Target, RNA polymerase subunit sigma-70 from Muribaculaceae (possibly a single domain): MDTAGFKQCMMPYARQMYAVALSILKDSSDAEDVVQDVFLRMWEKRSGMSSVTNLKAYLLSAVRNRSFDIMEKRRSDGDKGVMELSDEGKDAGQTESKDAVSRIIGLIAALPEPQRTVISMHDIEGMEYDEISRLTGMNEGALRTALSRARRRIREIFKG

Starting minibinder: DIEKKMVKLFKGFLKNMKKNGIIDPDLIEYYGRIVMLYVILVLGDDDDDDDEKYKKYRKLLEKALEEFIEEIEEEEEEEE

Modelled complex:
């Protein structure tokens, strides 16, 4: 597959990949970098792309996982974590909407796998259980259990 | 009350996106789902996950989006 064919395969998903990265990282430059990183990695592995049954879901998963990894690394690296807590990072004139997104994304980022992946695919990206089952290899019962545990863990963190 | 908070947060999100020049259906869908999840899990008072409640809230966000689009269309007509 040549470069032009690769770009045509990827371009329909670029905006959605960017939207996912932006919602997690809150920074347009960081979001662009993640999308570019995922495209580069896909180009490097392009010979294996014929085995991907759902390219859109695969790309969104890659962008989401990379974005969560960056977010978590910044939280663990410490004192300069201006992107971590919505209450700490708010400016005059920012809306409560940005605070809500930051809070829920941060909680999801801290979930153990497979909980983080399943809640992201189902509750955030709106995938049906049968599609998630095909992508993860988990049966629907295991998916429902992981989702329930993910939701409960988030509630417990906020309710104390 | 919680339903009103959800609609308010979502509409605030839509206004922010318009202000920043980023109006994308995929982004709207992602933020809508995030707002709904936040309201249900973080701001909600009950511990039960309820598929009917989730479906009800999704319909409320779809209605809020339709109202937002109508407001934009009215503003464009007034610019004549």
């Amino acid at each position: 597959m040549d470069t032009a064919g690769f770009k045509q395969c990827m371009m329909p998903y670029a905006r959605q990949m960017y939207a996912v990265a932006l919602s997690i990282l809150k920074d347009s430059s960081d979001a662009e970098d993640v999308v570019q990183d995922v495209f580069l990695r896909m180009w490097e592995k392009r010979s294996g792309m014929s085995s991907v049954t759902n390219l859109k879901a695969y790309l969104l998963s890659a962008v989401r996982n990379r974005s969560f990894d960056i977010m978590e690394k910044r939280r663990s690296d410490g004192d300069k974590g201006v992107m971590e807590l919505s209450d700490e990072g708010k400016d005059a004139g920012q809306t409560e909407s940005k605070d809500a997104v930051s809070r829920i994304i941060g909680l999801i980022a801290a979930l153990p796998e497979p909980q983080r992946t399943v809640i992201s695919m189902h509750d955030i990206e709106g995938m049906e259980y049968d599609e998630i089952s095909r992508l993860t290899g988990m049966n629907e019962g295991a998916l429902r259990t992981a989702l329930s545990r993910a939701r409960r863990r988030i509630r417990e963190i906020f309710k104390g | 009350d919680i339903e009103k908070k959800m609609v308010k947060l979502f509409k605030g999100f839509l206004k922010n996106m318009k202000k920043n020049g980023i109006i994308d259906p995929d982004l709207i869908e992602y933020y809508g789902r995030i707002v709904m999840l936040y309201v249900i899990l973080v701001l909600g008072d009950d511990d039960d996950d309820d598929d009917e409640k989730y479906k009800k809230y999704r319909k409320l966000l779809e209605k809020a989006l339709e109202e937002f689009i109508e407001e934009i269309e009215e503003e464009e007509e007034e610019e004549e």

Every structure and effect described here is computed, not measured, with each outcome resting on how a prediction rates the interface.

## Candidate 1

N16H+L41D+V42L+D49W comes out far behind the starting design in the prediction. The complex cannot be modelled reliably, so the new contacts are unknown. In the starting binder, L41 on helix 2 rests against target R151, I154 and R155, V42 meets target F158, and loop residue D49 pairs with target R155. Putting a charge into the greasy contact at 41 may be costly, but the four edits cannot be separated.

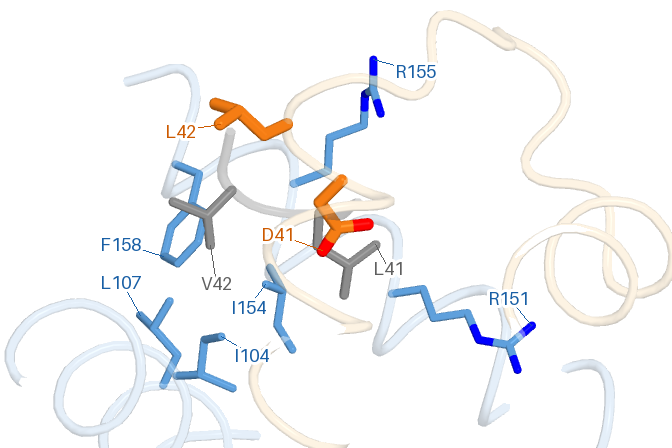
L41D and V42L near target I154, R155 and F158, with old side chains in gray, new ones in orange and target residues in blue. In every panel, a dashed line is a polar contact in that particular model; a bond that most other predictions lack is treated as absent in the text.

## Candidate 2

Y31N+I34V is strongly favored by the calculation and becomes the best design so far. Both edits shrink side chains on helix 2. Y31 lay against target S23 and V101, whereas N31 hydrogen-bonds to S23 and still touches V101. V34 keeps the isoleucine's hydrophobic partners, target V101, I104, I105 and I124.

The binder settles differently, gaining a salt bridge from D26 to target R15 and contact between L27 and target L22, while giving up a hydrogen bond from Y38 to target R103. Less bulk may let the helix seat better, though neither edit is tested alone.

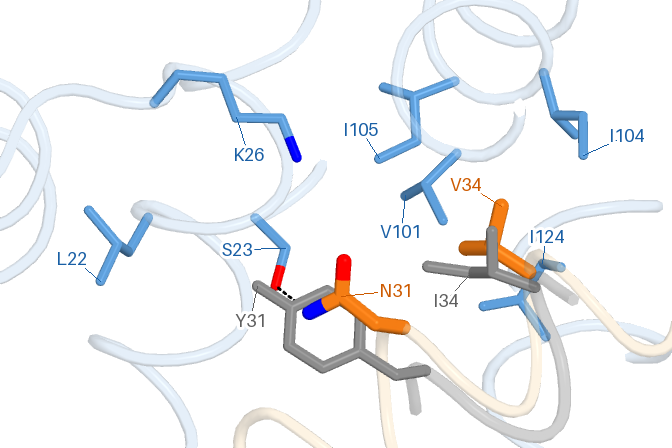
Y31N and I34V with target S23, V101, I104, I105 and I124.

## Candidate 3

With N31H+V35L+L41Y+R58Q, predicted affinity is much lower. H31 loses the hydrogen bond to target S23, and Q58 loses the arginine's bond to the backbone of target H122. L35 touches target V101. Y41 keeps the leucine's partners and adds hydrogen bonds to target D123 and R151, yet these gains do not rescue the combination.

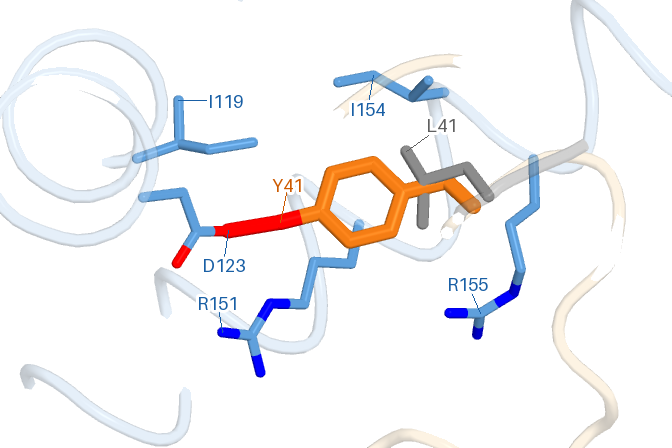
L41Y among target I119, D123, R151, I154 and R155.

## Candidate 4

V34L+D49I is computed to be unfavorable. L34 holds target I104 and I105 but no longer engages V101 or I124, and binder Y30 also leaves I124. I49 gives up the aspartate's salt bridges to target R152 and R155. Leucine branches farther from the backbone than valine and may fit this hydrophobic patch less well, although the loop edit could contribute.

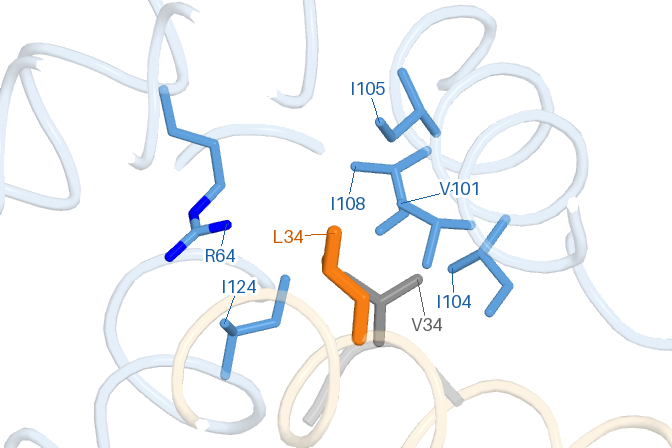
V34L beside target V101, I104, I105 and I124.

## Candidate 5

Predicted binding is reduced by D26E+L27N+Y30E+Y54S. Early in helix 2, E26 loses the salt bridge to target R15, and N27 only grazes target A19, where leucine engaged both A19 and L22. E30 finds target R64 but leaves S23 and I124 and sits near the negative E125. On helix 3, S54 loses the tyrosine's hydrogen bond to target D123. Replacing leucine and tyrosines with polar side chains probably sacrifices useful packing.

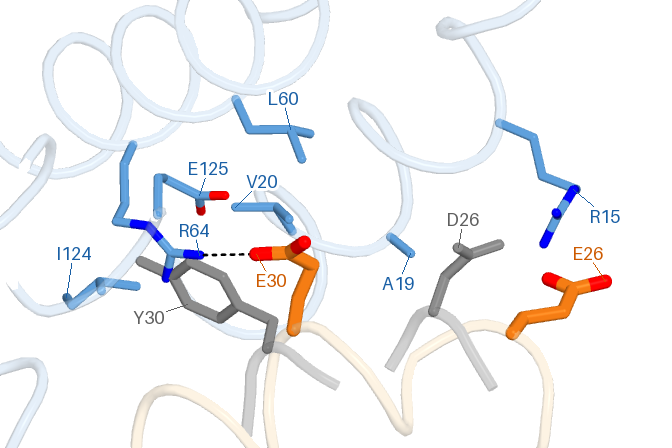
Y30E and D26E with target R15, V20, R64, I124 and E125.

## Candidate 6

L37I+L41D falls behind the best design so far in the prediction. I37 retains target I119, D123 and I124 and adds I154. D41 forms a salt bridge with target R155 but loses R151 and I154, while binder V42 comes off target F158. The charge pair seems a poor trade for leucine's nonpolar contacts, though L37I may also matter.

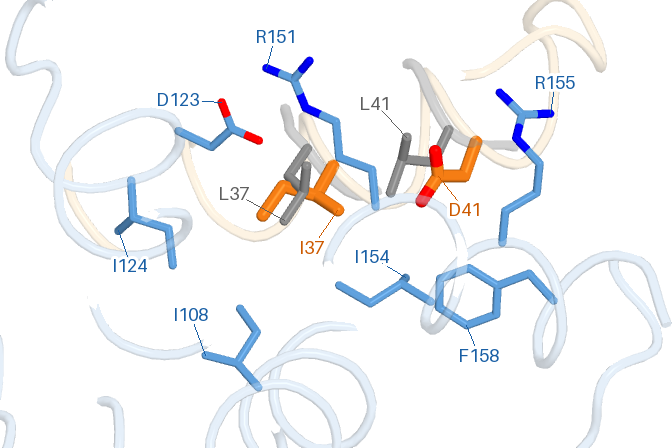
L37I and L41D near target I124, R151, I154, R155 and F158.

## Candidate 7

The calculation strongly disfavors N31L+G44Q+D51F+Y54K. On helix 3, D51 had a hydrogen bond to target Y129 and salt bridges to R144 and R151, none of which F51 replaces. K54 brings a positive charge near that same R151, plausibly adding repulsion. L31 cannot hydrogen-bond to target S23, and Q44 loses the glycine's backbone bond to target K159. Any of these losses could contribute.

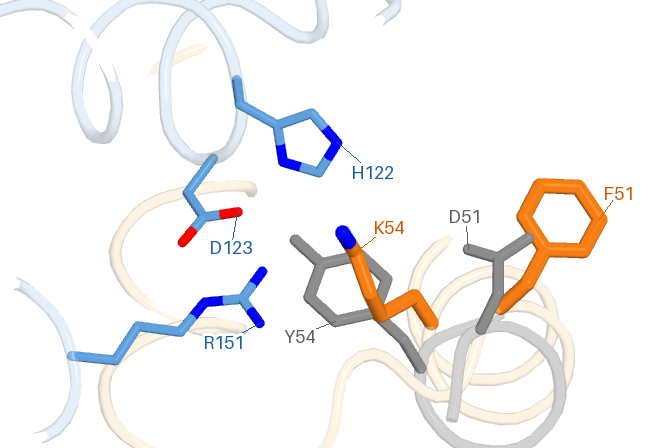
D51F and Y54K near target H122, D123 and R151, with the old binder superimposed on the new pose.

## Candidate 8

K5E+G44A+D49L+R58A improves predicted binding and is carried forward as the best design so far. In the loop after helix 2, A44 keeps the backbone hydrogen bond to target K159 and adds one to R155, which the backbone of binder D46 now also binds. Binder R33 gains bonds to the backbone of target D123 and I124.

L49 gives up the salt bridges to target R152 and R155, and A58 the bond to target H122, so these appear dispensable here. Position 5 stays off the interface. Alanine may steady the loop better than flexible glycine, but its share of the gain is not isolated.

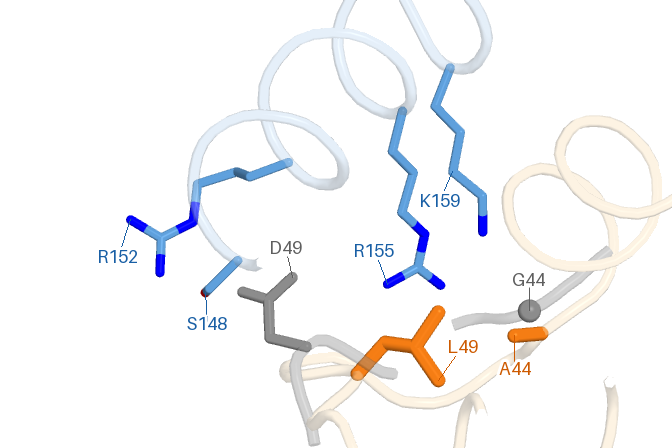
G44A and D49L with target R152, R155 and K159.

## Candidate 9

Predicted affinity is lower for P25A+Y30F+N31R+D46S. F30 keeps the tyrosine's partners and adds target I24, while A25 loses only a faint contact. R31 exchanges the hydrogen bond to target S23 for a salt bridge to D99. The backbone bonds from binder positions 44 and 46 to target R155 both disappear. The short-range polar bonds may be worth more than the new charge pair.

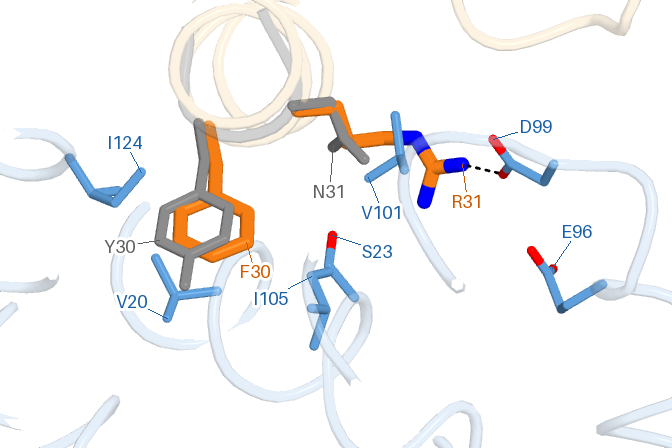
Y30F and N31R near target V20, S23, D99, V101 and I124.

## Candidate 10

D26E+Y38L+D46N+D51T is computed to be highly unfavorable. L38 still meets target I104 and F158, and N46 keeps the backbone bond to target R155. The clearer changes are electrostatic. E26 again fails to pair with target R15, and T51 hydrogen-bonds to target R144 but loses the salt bridges to R144 and R151 and the bond to Y129. A neutral side chain probably serves this basic patch poorly.

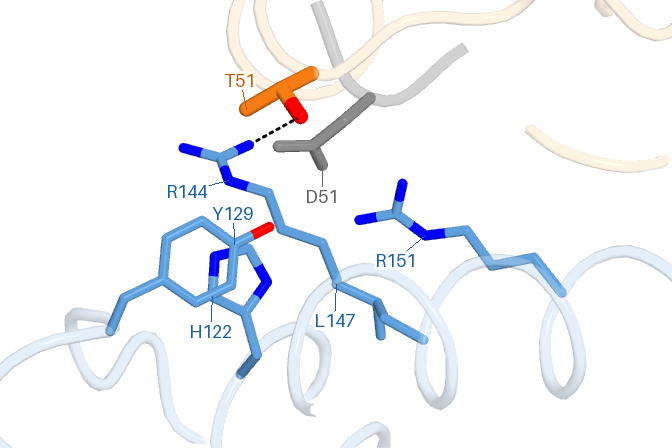
D51T with target Y129, R144 and R151.

## Candidate 11

N31Y+L37W+V42Y+D45H greatly reduces predicted binding. Y31 lacks the hydrogen bond to target S23. W37 extends beyond the leucine's partners, target I119 and I124, to I104, I108, D123 and I154. Y42 stays on target F158, and H45 gains a backbone bond to target R155. However, binder L27, Y30 and V34 lose target L22, I124 and V101, respectively, suggesting that the added bulk unseats helix 2.

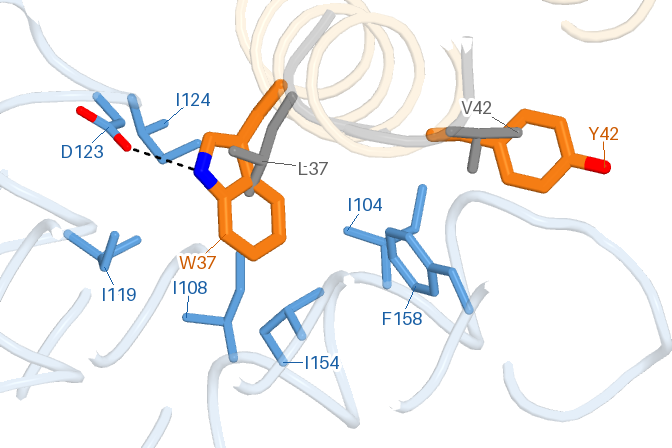
L37W and V42Y among target I104, I108, I119, I124 and F158.

## Candidate 12

L37F+Y38W+D45L+D47N is disfavored by the calculation. F37 spreads over the same target residues as the tryptophan did, and W38 keeps target I104 and F158. In the loop, L45 leans on target R155 and K159, while N47 remains marginal. Binder V34 loses target I124, and R33 its bond to target D123. Again, a ring at 37 may gain contacts at its neighbors' expense.

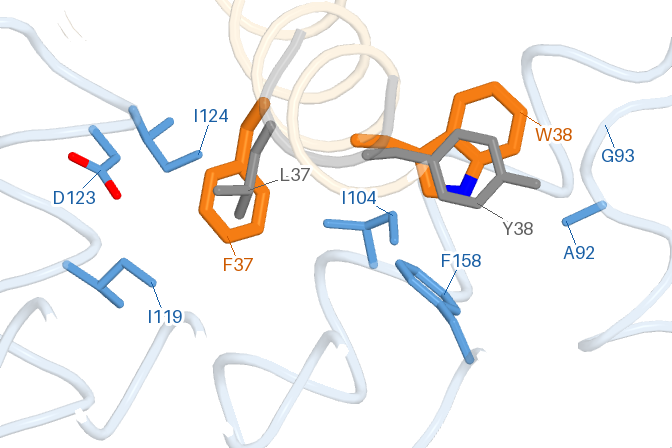
L37F and Y38W with target I104, I119, D123, I124 and F158.

## Candidate 13

For Y30W+N31S+A44L+K55L, predicted affinity is far lower. No dependable arrangement of the complex emerges, so contacts cannot explain the result. The edits replace Y30 against target V20, S23 and I124, N31 at target S23, A44 beside target R155 and K159, and K55 near target R144. Crowding at 30 or 44 is only a possibility.

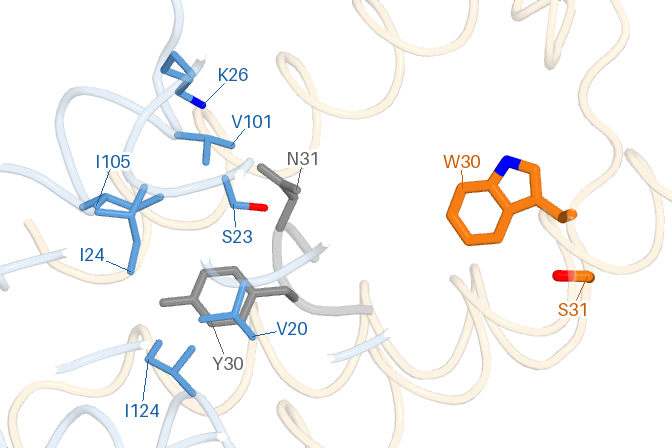
Y30W and N31S near target V20, S23, V101 and I124, with the variant superimposed on the earlier design's pose.

## Candidate 14

D26Y+L41D comes out behind in the prediction. Y26 lies against target R15 and Q16 but cannot form the salt bridge. D41 touches target R155, losing the leucine's backbone bond to it and its contacts with R151 and I154. As in candidate 6, binder V42 leaves target F158, so aspartate at 41 seems to loosen the end of helix 2.

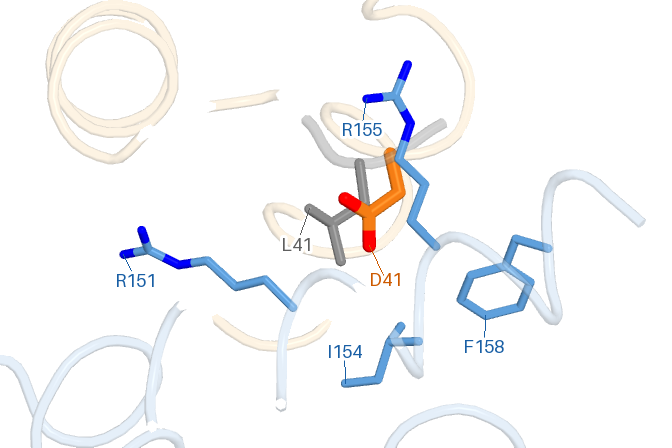
L41D beside target R151, I154, R155 and F158.

## Candidate 15

Predicted binding is sharply reduced with M17L+L41D. Position 17, on helix 1, makes no lasting contact with the target as either residue. D41 retains target I154 and R155 but loses R151 and the backbone bond to R155. Farther away, binder D26 and L27 release target R15 and L22. L41D is the likelier cause, though M17L could alter the binder's own packing.

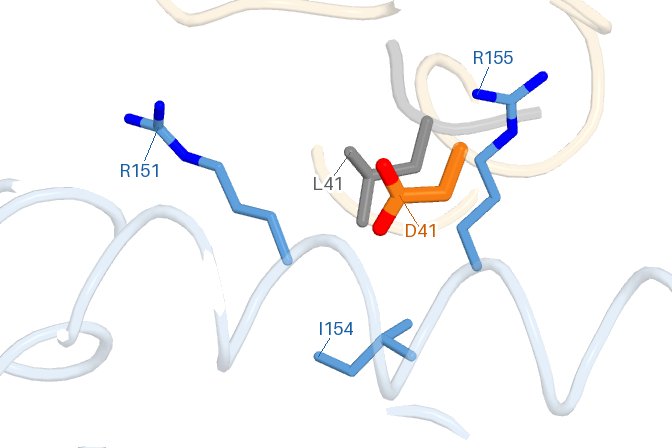
L41D with target R151, I154 and R155.

## Candidate 16

D26Y+K55E leaves predicted binding essentially unchanged, and the edits are not kept. Y26 again trades the salt bridge to target R15 for contact with R15 and Q16. E55 removes a positive charge near target R144, but binder D51 loses its bond to target Y129. Unless the two edits offset each other, D26Y is tolerated, which points to L41D as the liability in candidate 14.

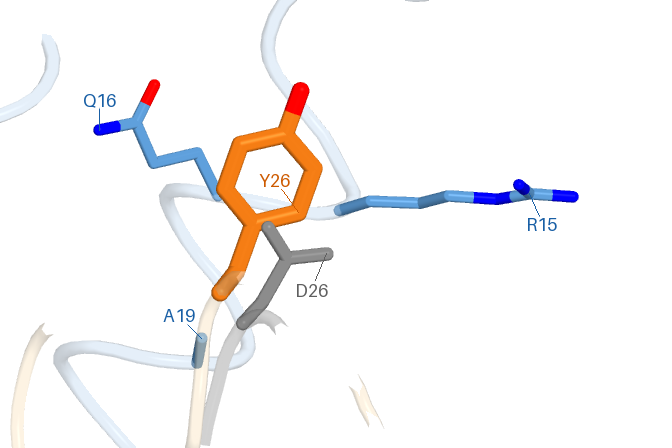
D26Y near target R15, Q16 and A19.

## Candidate 17

L27E+L41D is computed to be very unfavorable. E27 leaves target A19 and only brushes L22. D41 touches target R151, loses I154 and R155, and lies near the negative D123. The binder moves, taking Y30 off target S23 and I124. Both edits put carboxylates where leucines made nonpolar contacts, probably weakening both ends of helix 2.

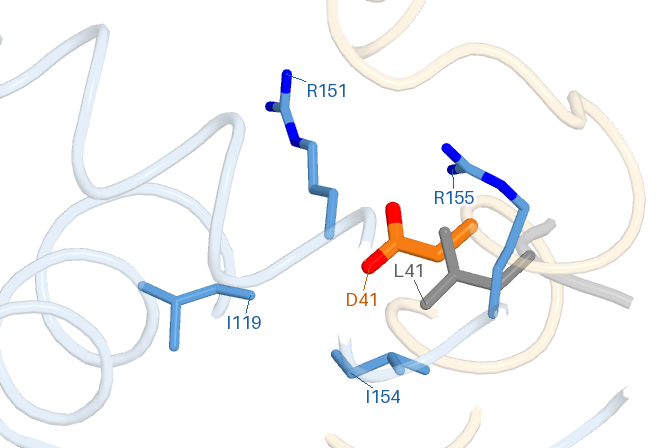
L41D among target I119, R151, I154 and R155.

## The resulting design

The best design overall is candidate 8: DIEKEMVKLFKGFLKNMKKNGIIDPDLIEYNGRVVMLYVILVLADDDDLDDEKYKKYAKLLEKALEEFIEEIEEEEEEEE

It carries K5E+Y31N+I34V+G44A+D49L+R58A, has a confidently modelled interface, and comes out far ahead of the starting design in the prediction.

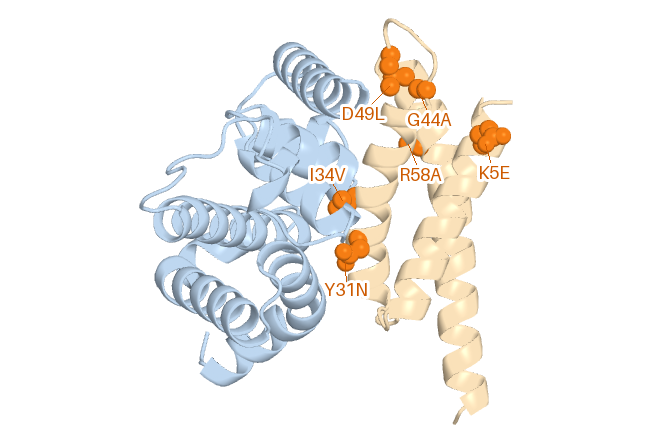
The whole final complex, with the target in pale blue, the binder in pale orange and side chains that differ from the start as orange spheres.

## What this target wants

The predictions favor a binder whose helix 2 presents a row of moderately sized hydrophobic side chains. L27 covers target A19 and L22, V34 meets V101, I104, I105 and I124, and L37 meets I119 and I124. L41 lies against target R151, I154 and R155, with V42 on F158. Tyrosines flank this row, Y30 against target V20, S23 and I124, and Y38 against I104 and F158.

The favored polar contacts are specific: asparagine at 31 for target S23, R33 for the backbone of target D123 and I124, and the loop backbone at A44 and D46 for target R155, with A44 also reaching K159. On helix 3, the calculation prefers aspartate at 51 for target Y129, R144 and R151, with Y54 alongside. The salt bridges from binder positions 26 and 49 appear less essential.

Because edits always come in groups, the cautions are inferences. The best supported is to avoid aspartate at 41, despite the nearby arginines, since every candidate carrying it is disfavored. The predictions also argue against polar residues at 27, leucine at 34, aromatic rings at 37, replacing N31 or D51, and lysine at 54 beside target R151.